The target is a VapC toxin family PIN domain ribonuclease from an unclassified Microbacterium.

Target sequence: MIANRLRALSPNHLIITCPPQVLEYCHSTRDPHEYAELREDTDWLLPAWERPDEHAALDIQQTLSEKGLTRAAAAFDCVIAAYAVANDAVILNSDHDFGYIELATNGRVRQEYVAA

Starting minibinder: MTQYAKIIKLAEPTGQAIVIDESAIREKIAELKHIIATSPSEEERKDARRQLKRRKMYLKALKQQRKEAAAA

This is the structural model for those sequences.
């Protein structure tokens, strides 16, 4: 899965994180004690150092709308994509949402699909 | 457990990760240095210097990650 792909990439690739990914990780539980543990886990993360422009995620979402793909990607996916562009990064993913974003943006947003 | 192994722990439940390869970092650094050397726009040069600092920090982080992986 993604973990195996990341291990294969490990010595020559930097893994960065952005706020929506952290929120999704911590939001996986309804138990406040588990939430605190998940949040402590995020202390190990390397944050994205370049923030996207104020409108970058909206521009991506607007492009999807213009191409008839309004429901193809969640709002958080648009924010994640904006962070990837700002940092010259590629999004590894195991669903198809970022594939639609890559298509709609003519490859400006780059992604790699990782199957199970 | 390395920092890399802990980052993988986050990627599994979310089904996604953002990765930058070394060549992408170095290519951007070269582009930014070119802008600093040649752009007539002071604003463009200022922004390029800011970005260059951040990309050099990424390269430093990658070199540290590589050292930790070699120790395993």
């Amino acid at each position: 899965m993604i973990a195996n792909r990341l291990r294969a990439l490990s010595p020559n690739h930097l893994i960065i994180t952005c706020p929506p990914q952290v929120l999704e990780y911590c939001h996986s539980t309804r138990d406040p004690h588990e939430y605190a543990e998940l949040r402590e886990d995020t202390d190990w993360l390397l944050p994205a150092w370049e923030r996207p422009d104020e409108h970058a995620a909206l521009d991506i979402q607007q492009t999807l709308s213009e191409k008839g793909l309004t429901r193809a990607a969640a709002a958080f996916d648009c924010v994640i994509a904006a962070y990837a562009v700002a940092n010259d990064a590629v999004i590894l993913n195991s669903d198809h949402d970022f594939g639609y974003i890559e298509l709609a943006t003519n490859g400006r947003v780059r992604q790699e699909y990782v199957a199970a | 457990m390395t920092q890399y192994a802990k980052i993988i722990k986050l990627a599994e439940p979310t089904g996604q990760a953002i990765v930058i390869d070394e060549s992408a970092i170095r290519e951007k650094i070269a582009e930014l240095k070119h802008i600093i050397a040649t752009s007539p726009s002071e604003e463009e040069r200022k922004d390029a210097r800011r970005q260059l600092k951040r990309r050099k920090m990424y390269l430093k982080a990658l070199k540290q990650q590589r050292k930790e992986a070699a120790a395993a």

All structures and changes in binding described here are computational predictions, with no measurement to confirm them.

## Step 1: p.Val19Ile

Val19, on the binder's strand, pairs its backbone with target Val90 and rests against His13, Val90 and Leu92. Isoleucine here is expected to enhance affinity, and this variant becomes the template, the running best on which the next mutation is made. Ile19 keeps the same partners, so its contacts alone do not explain the gain. Elsewhere, binder Lys6 acquires a salt bridge to target Asp41.

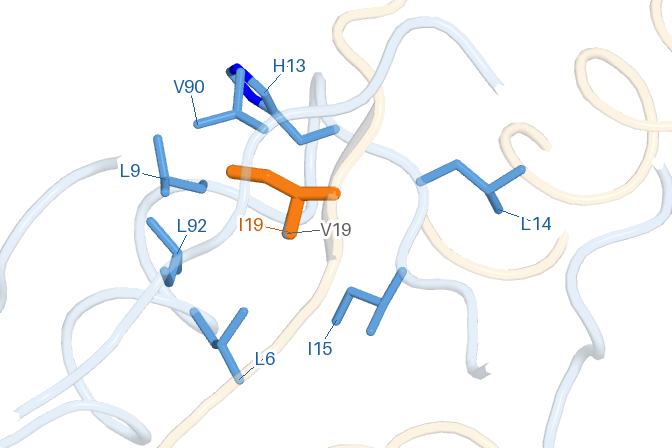
Binder p.Val19Ile beside target His13, Val90 and Leu92, with the old side chain gray, the new one orange and target residues blue. Only one of the repeated predictions is pictured each time, with dashes for its possible hydrogen bonds; the text goes by what most predictions agree on, which may be fewer bonds.

## Step 2: p.Ile8Val

In the binder's first helix, Ile8 touches target Ala3, Leu6 and Arg7. Shortening it to valine is predicted to be tolerated, and the template stays. Val8 reaches only Ala3, suggesting that the lost contacts contribute little.

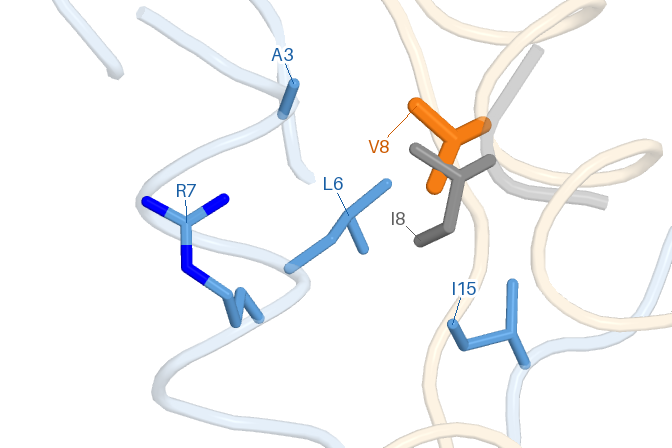
Binder p.Ile8Val near target Ala3, Leu6 and Arg7.

## Step 3: p.Gln51Met

Gln51, in the binder's third helix, lies against target Glu50. Methionine leaves predicted affinity about the same and is not kept. It merely grazes Glu50, so close packing here seems dispensable.

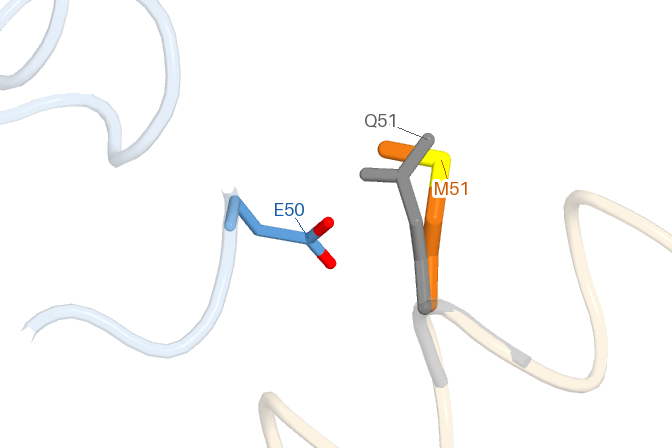
Binder p.Gln51Met beside target Glu50.

## Step 4: p.Pro13Leu and p.Ala61Leu

Binder Pro13, late in the first helix, touches target Tyr25, while binder Ala61, in the third, meets target Leu14 and Leu46. The pair of leucines is predicted to be neutral, leaving the template unchanged. Leu13 adds contact with target Ser28, and Leu61 trades target Leu14 for Trp49. The added nonpolar bulk apparently brings no net benefit.

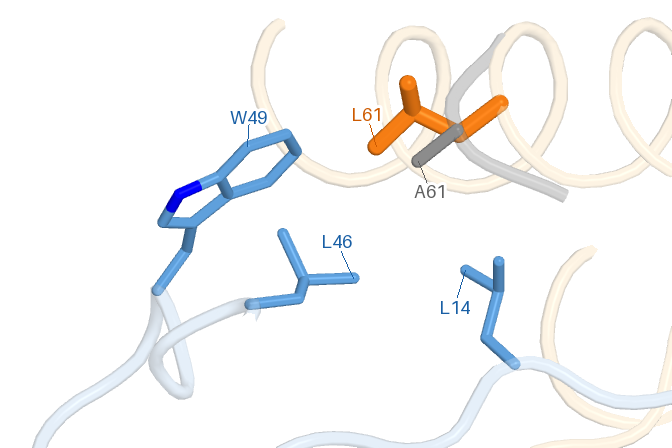
Binder p.Ala61Leu among target Leu14, Leu46 and Trp49.

## Step 5: p.Ala17Gly and p.Ala61Leu

Ala17, on the binder's strand, touches target Leu6 and pairs its backbone with Leu92; binder Ala61 again starts against target Leu14 and Leu46. Together the mutations are expected to reduce affinity, and both are dropped. Gly17 keeps the backbone bond but loses Leu6, while Leu61 has the same partners as in step 4. Glycine is the likelier cause, since it removes a methyl group and makes a strand more flexible, but it is not tested alone.

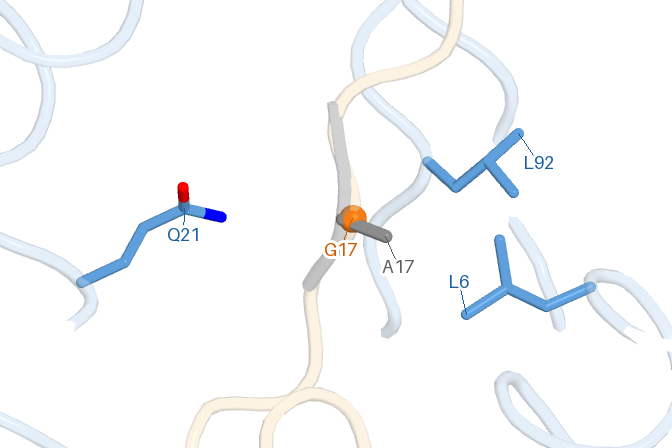
Binder p.Ala17Gly near target Leu6, Gln21 and Leu92.

## Step 6: p.Glu22Asp and p.Gln51Tyr

Glu22 opens the binder's second helix with a backbone hydrogen bond to target Asn12, and binder Gln51 touches target Glu50. The combination is predicted to be damaging and is discarded. Both new residues preserve those contacts, though binder Lys6 loses its salt bridge to target Asp41. The local contacts offer no explanation, and neither mutation can be singled out.

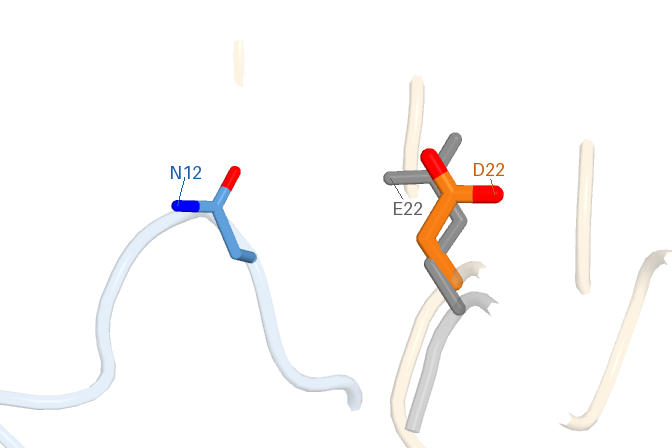
Binder p.Glu22Asp beside target Asn12.

## Step 7: p.Pro13Arg

Binder Pro13, resting on target Tyr25, now changes to arginine. This is predicted to be advantageous, and Arg13 enters the template. It retains Tyr25, reaches target Leu38, hydrogen-bonds to Ser28 and forms a salt bridge with Glu34. Leucine gives no gain in the step 4 pair, so the benefit probably comes from arginine's reach and charged tip more than from removing proline.

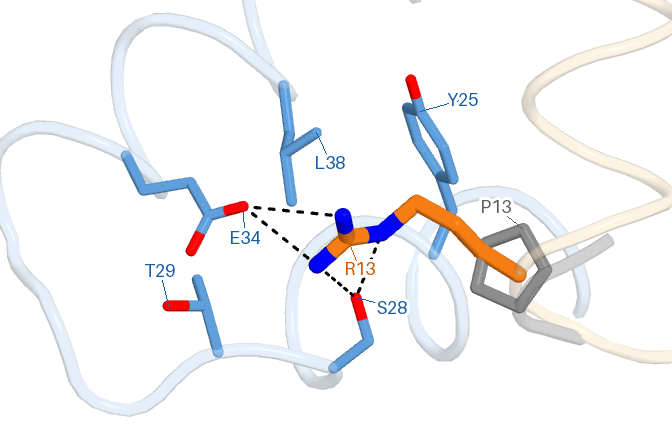
Binder p.Pro13Arg among target Tyr25, Ser28, Glu34 and Leu38.

## Step 8: p.Leu10Phe

Leu10, in the binder's first helix, contacts target Thr17 and Tyr25. No clear change in affinity is expected from phenylalanine, so leucine stays. The ring additionally reaches target Gln21, Val22 and Leu45, but binder Lys9 and Thr14 lose contacts, which may offset that packing.

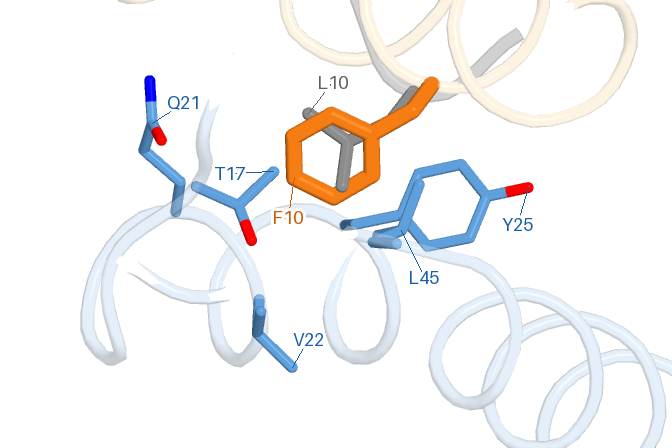
Binder p.Leu10Phe among target Thr17, Gln21, Val22, Tyr25 and Leu45.

## Step 9: p.Lys6Leu

In the current template, Lys6 of the first helix leans on target Asp41 and Trp44 without a salt bridge. Leucine is predicted to be tolerated but is not adopted. It keeps both partners and adds target Leu45, suggesting that a hydrocarbon side chain is enough here.

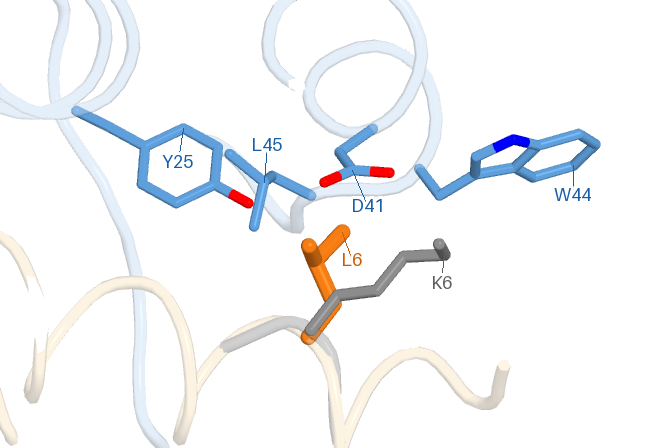
Binder p.Lys6Leu near target Asp41, Trp44 and Leu45.

## Step 10: p.Gln16Ile

Gln16 begins the binder's strand, hydrogen-bonding to target Glu24 and touching Asn93 and Phe98. With isoleucine, expected affinity holds level, and the template stands. Ile16 keeps Phe98 and bonds through its backbone to target Gln21, but gives up Glu24 and Asn93. The bond to Glu24 appears replaceable.

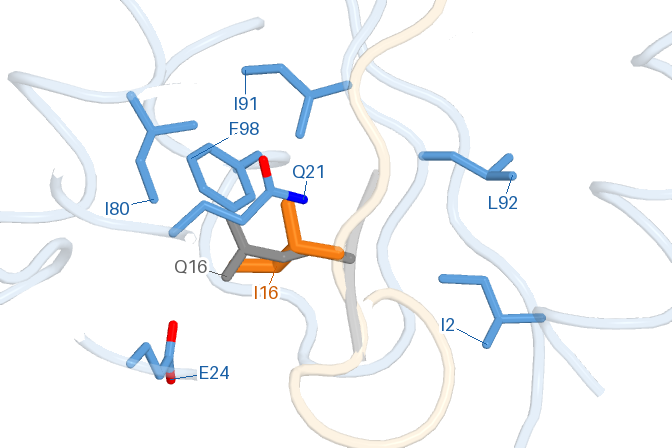
Binder p.Gln16Ile near target Gln21, Glu24 and Phe98.

## Step 11: p.Gly15His

Gly15, in the loop before the binder's strand, hydrogen-bonds through its backbone to target Ser94. The prediction for histidine is neutral, and glycine is retained. His15 preserves the backbone-to-backbone bond while its ring finds no steady partner, which may be why little changes.

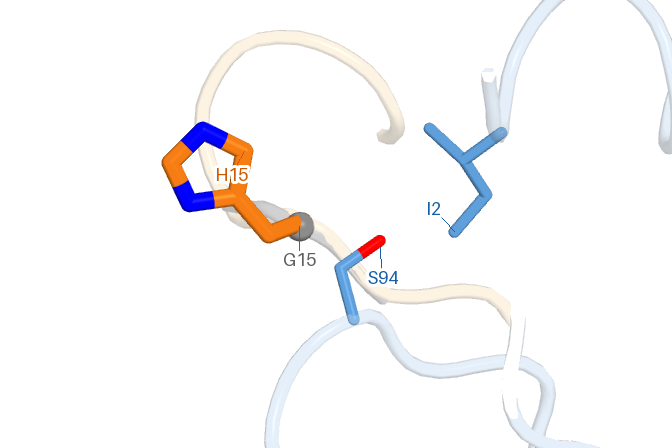
Binder p.Gly15His near target Ile2 and Ser94.

## Step 12: p.Ile18Val

Midway along the binder's strand, Ile18 pairs with the backbone of target Ile16 and nestles among Ile16, Cys18, Gln21, Ile80 and Ala84. Valine is predicted to be tolerated, without displacing the template. It holds the pairing but touches only Ile16 and Ala84, so a smaller branched side chain seems sufficient.

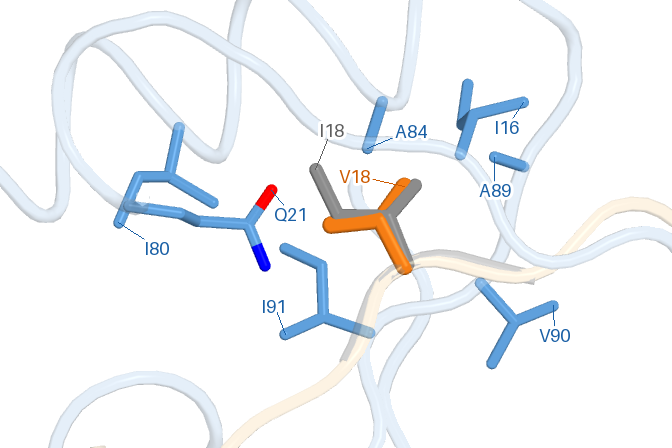
Binder p.Ile18Val among target Ile16, Gln21, Ile80 and Ala84.

## Step 13: p.Lys28Glu

Lys28, in the binder's second helix, only brushes target Asp88. Reversing its charge is expected to reduce affinity, so lysine stays. Glu28 has no steady target contact, and binder Arg50 loses its salt bridge to target Glu50. Repulsion from Asp88 is a plausible cause, because charges interact without touching.

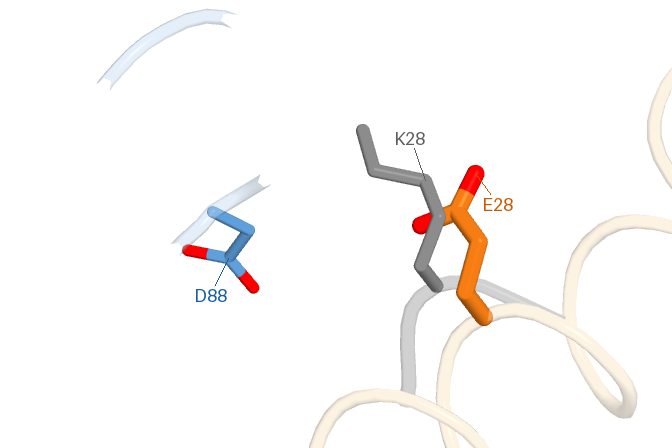
Binder p.Lys28Glu near target Asp88.

## Step 14: p.Gln3Ser

Early in the binder's first helix, Gln3 hydrogen-bonds to the backbone of target Trp44. Serine is expected to make little difference to affinity and is not carried forward. It loses the bond and makes only glancing contact with Trp44, implying that this interaction matters little.

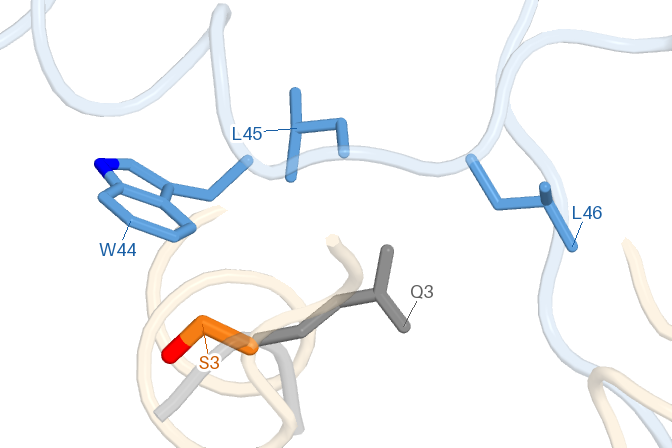
Binder p.Gln3Ser near target Trp44, Leu45 and Leu46.

## Step 15: p.Glu22Asn and p.Leu62Phe

Binder Glu22 shares a backbone bond with target Asn12, while Leu62, in the binder's third helix, covers target Asn12, His13 and Leu14. The two mutations are predicted to be tolerated together, and the template is unchanged. Asn22 keeps the backbone bond, and Phe62 extends to target Pro11. Binder Tyr4 meanwhile loses its hold on target Ser10, so gains and losses may cancel.

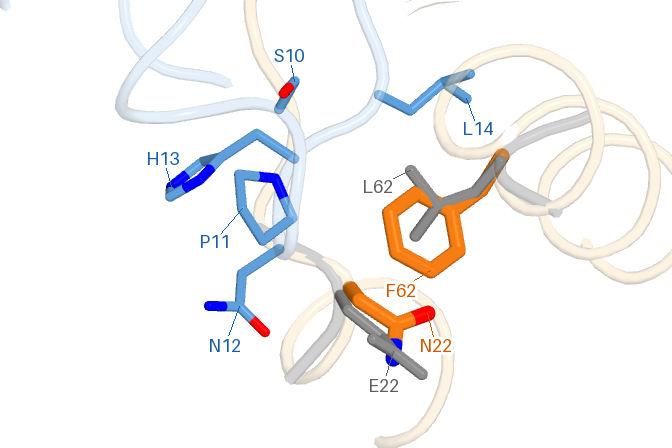
Binder p.Leu62Phe and p.Glu22Asn beside target Pro11, Asn12, His13 and Leu14.

## Step 16: p.Ile7His and p.Asp21Pro

Ile7, in the binder's first helix, touches target Ile15, and Asp21, at the end of the binder's strand, touches target His13. This pair is expected to enhance affinity, and both mutations join the template. His7 fits against target Ile15, Ile16, Leu45 and Leu46, hydrogen-bonding to Thr17 and to the backbones of Ile15 and Leu46. Pro21 keeps His13 and adds target Val90. Histidine may satisfy polar groups within a largely nonpolar site, and proline may stiffen the strand's end, but their contributions cannot be separated.

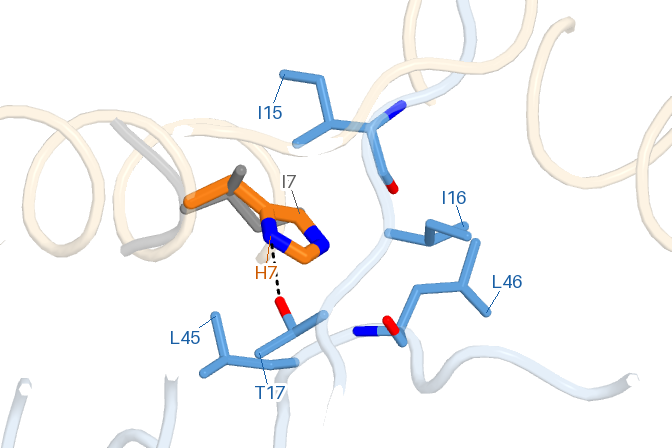
Binder p.Ile7His among target Ile15, Ile16, Thr17, Leu45 and Leu46.

## Step 17: p.Gln16Leu and p.Ile19Asn

On the binder's strand, Gln16 now hydrogen-bonds to target Gln21 and Glu24 and touches Asn93. Binder Ile19 meets target Leu9, His13, Ile15, Val90 and Leu92. Changing both is predicted to be neutral, and neither mutation is kept. Leu16 exchanges its hydrogen bonds for packing against target Gln21, Ile80 and Phe98. Asn19 sheds the nonpolar contacts but hydrogen-bonds to His13 and stays paired with the Val90 backbone. These exchanges may compensate for each other.

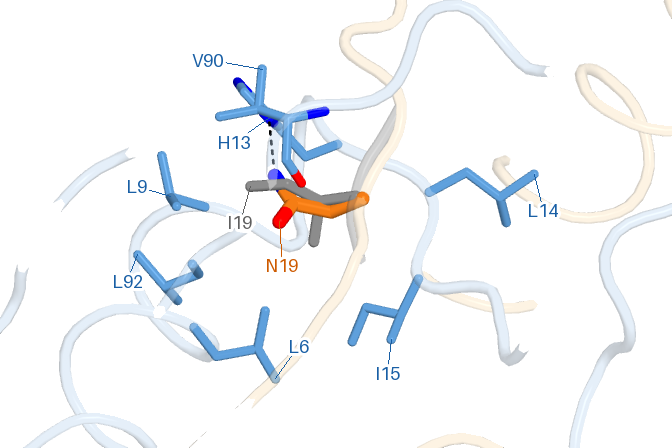
Binder p.Ile19Asn among target Leu9, His13, Ile15, Val90 and Leu92.

## The resulting design

The best design overall is the step 16 template, carrying p.Ile7His, p.Pro13Arg, p.Val19Ile and p.Asp21Pro. Together they are expected to enhance affinity greatly over the start.

Final sequence: MTQYAKHIKLAERTGQAIIIPESAIREKIAELKHIIATSPSEEERKDARRQLKRRKMYLKALKQQRKEAAAA

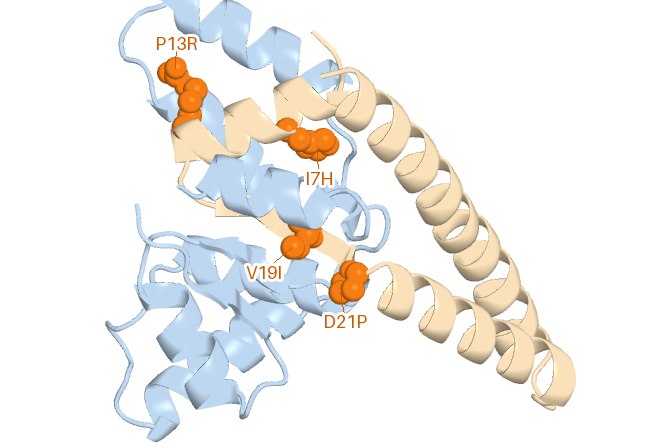
The whole final complex, with the target pale blue, the binder pale orange and side chains that differ from the start as orange spheres.

## What the predictions favor

The modelled interface centers on binder residues 15 to 22, whose backbone bonds to target Asn12, Leu14, Ile16, Val90, Leu92 and Ser94. Along this stretch the predictions favor keeping alanine at 17 and a branched nonpolar residue at 18. Isoleucine is preferred to valine at 19, although asparagine is tolerated there alongside binder Leu16.

In the binder's first helix, the favored side chains combine packing with polar bonds: arginine at 13 for target Tyr25, Ser28 and Glu34, and histidine at 7 for target Thr17 and the nearby backbone, the latter supported only together with proline at 21. In the third helix, binder Tyr58 lies against target Leu14, Ile16 and Trp49, while binder Arg54 and Arg55 meet the acidic patch of target Glu50 and Asp88, though no step tests these positions.

The predictions argue against an acidic residue at binder position 28, against Gly17 combined with Leu61, and against Asp22 combined with Tyr51. Extra nonpolar bulk at binder positions 10, 13, 61 or 62 brings no expected gain in the variants tried, even where it touches more of the target.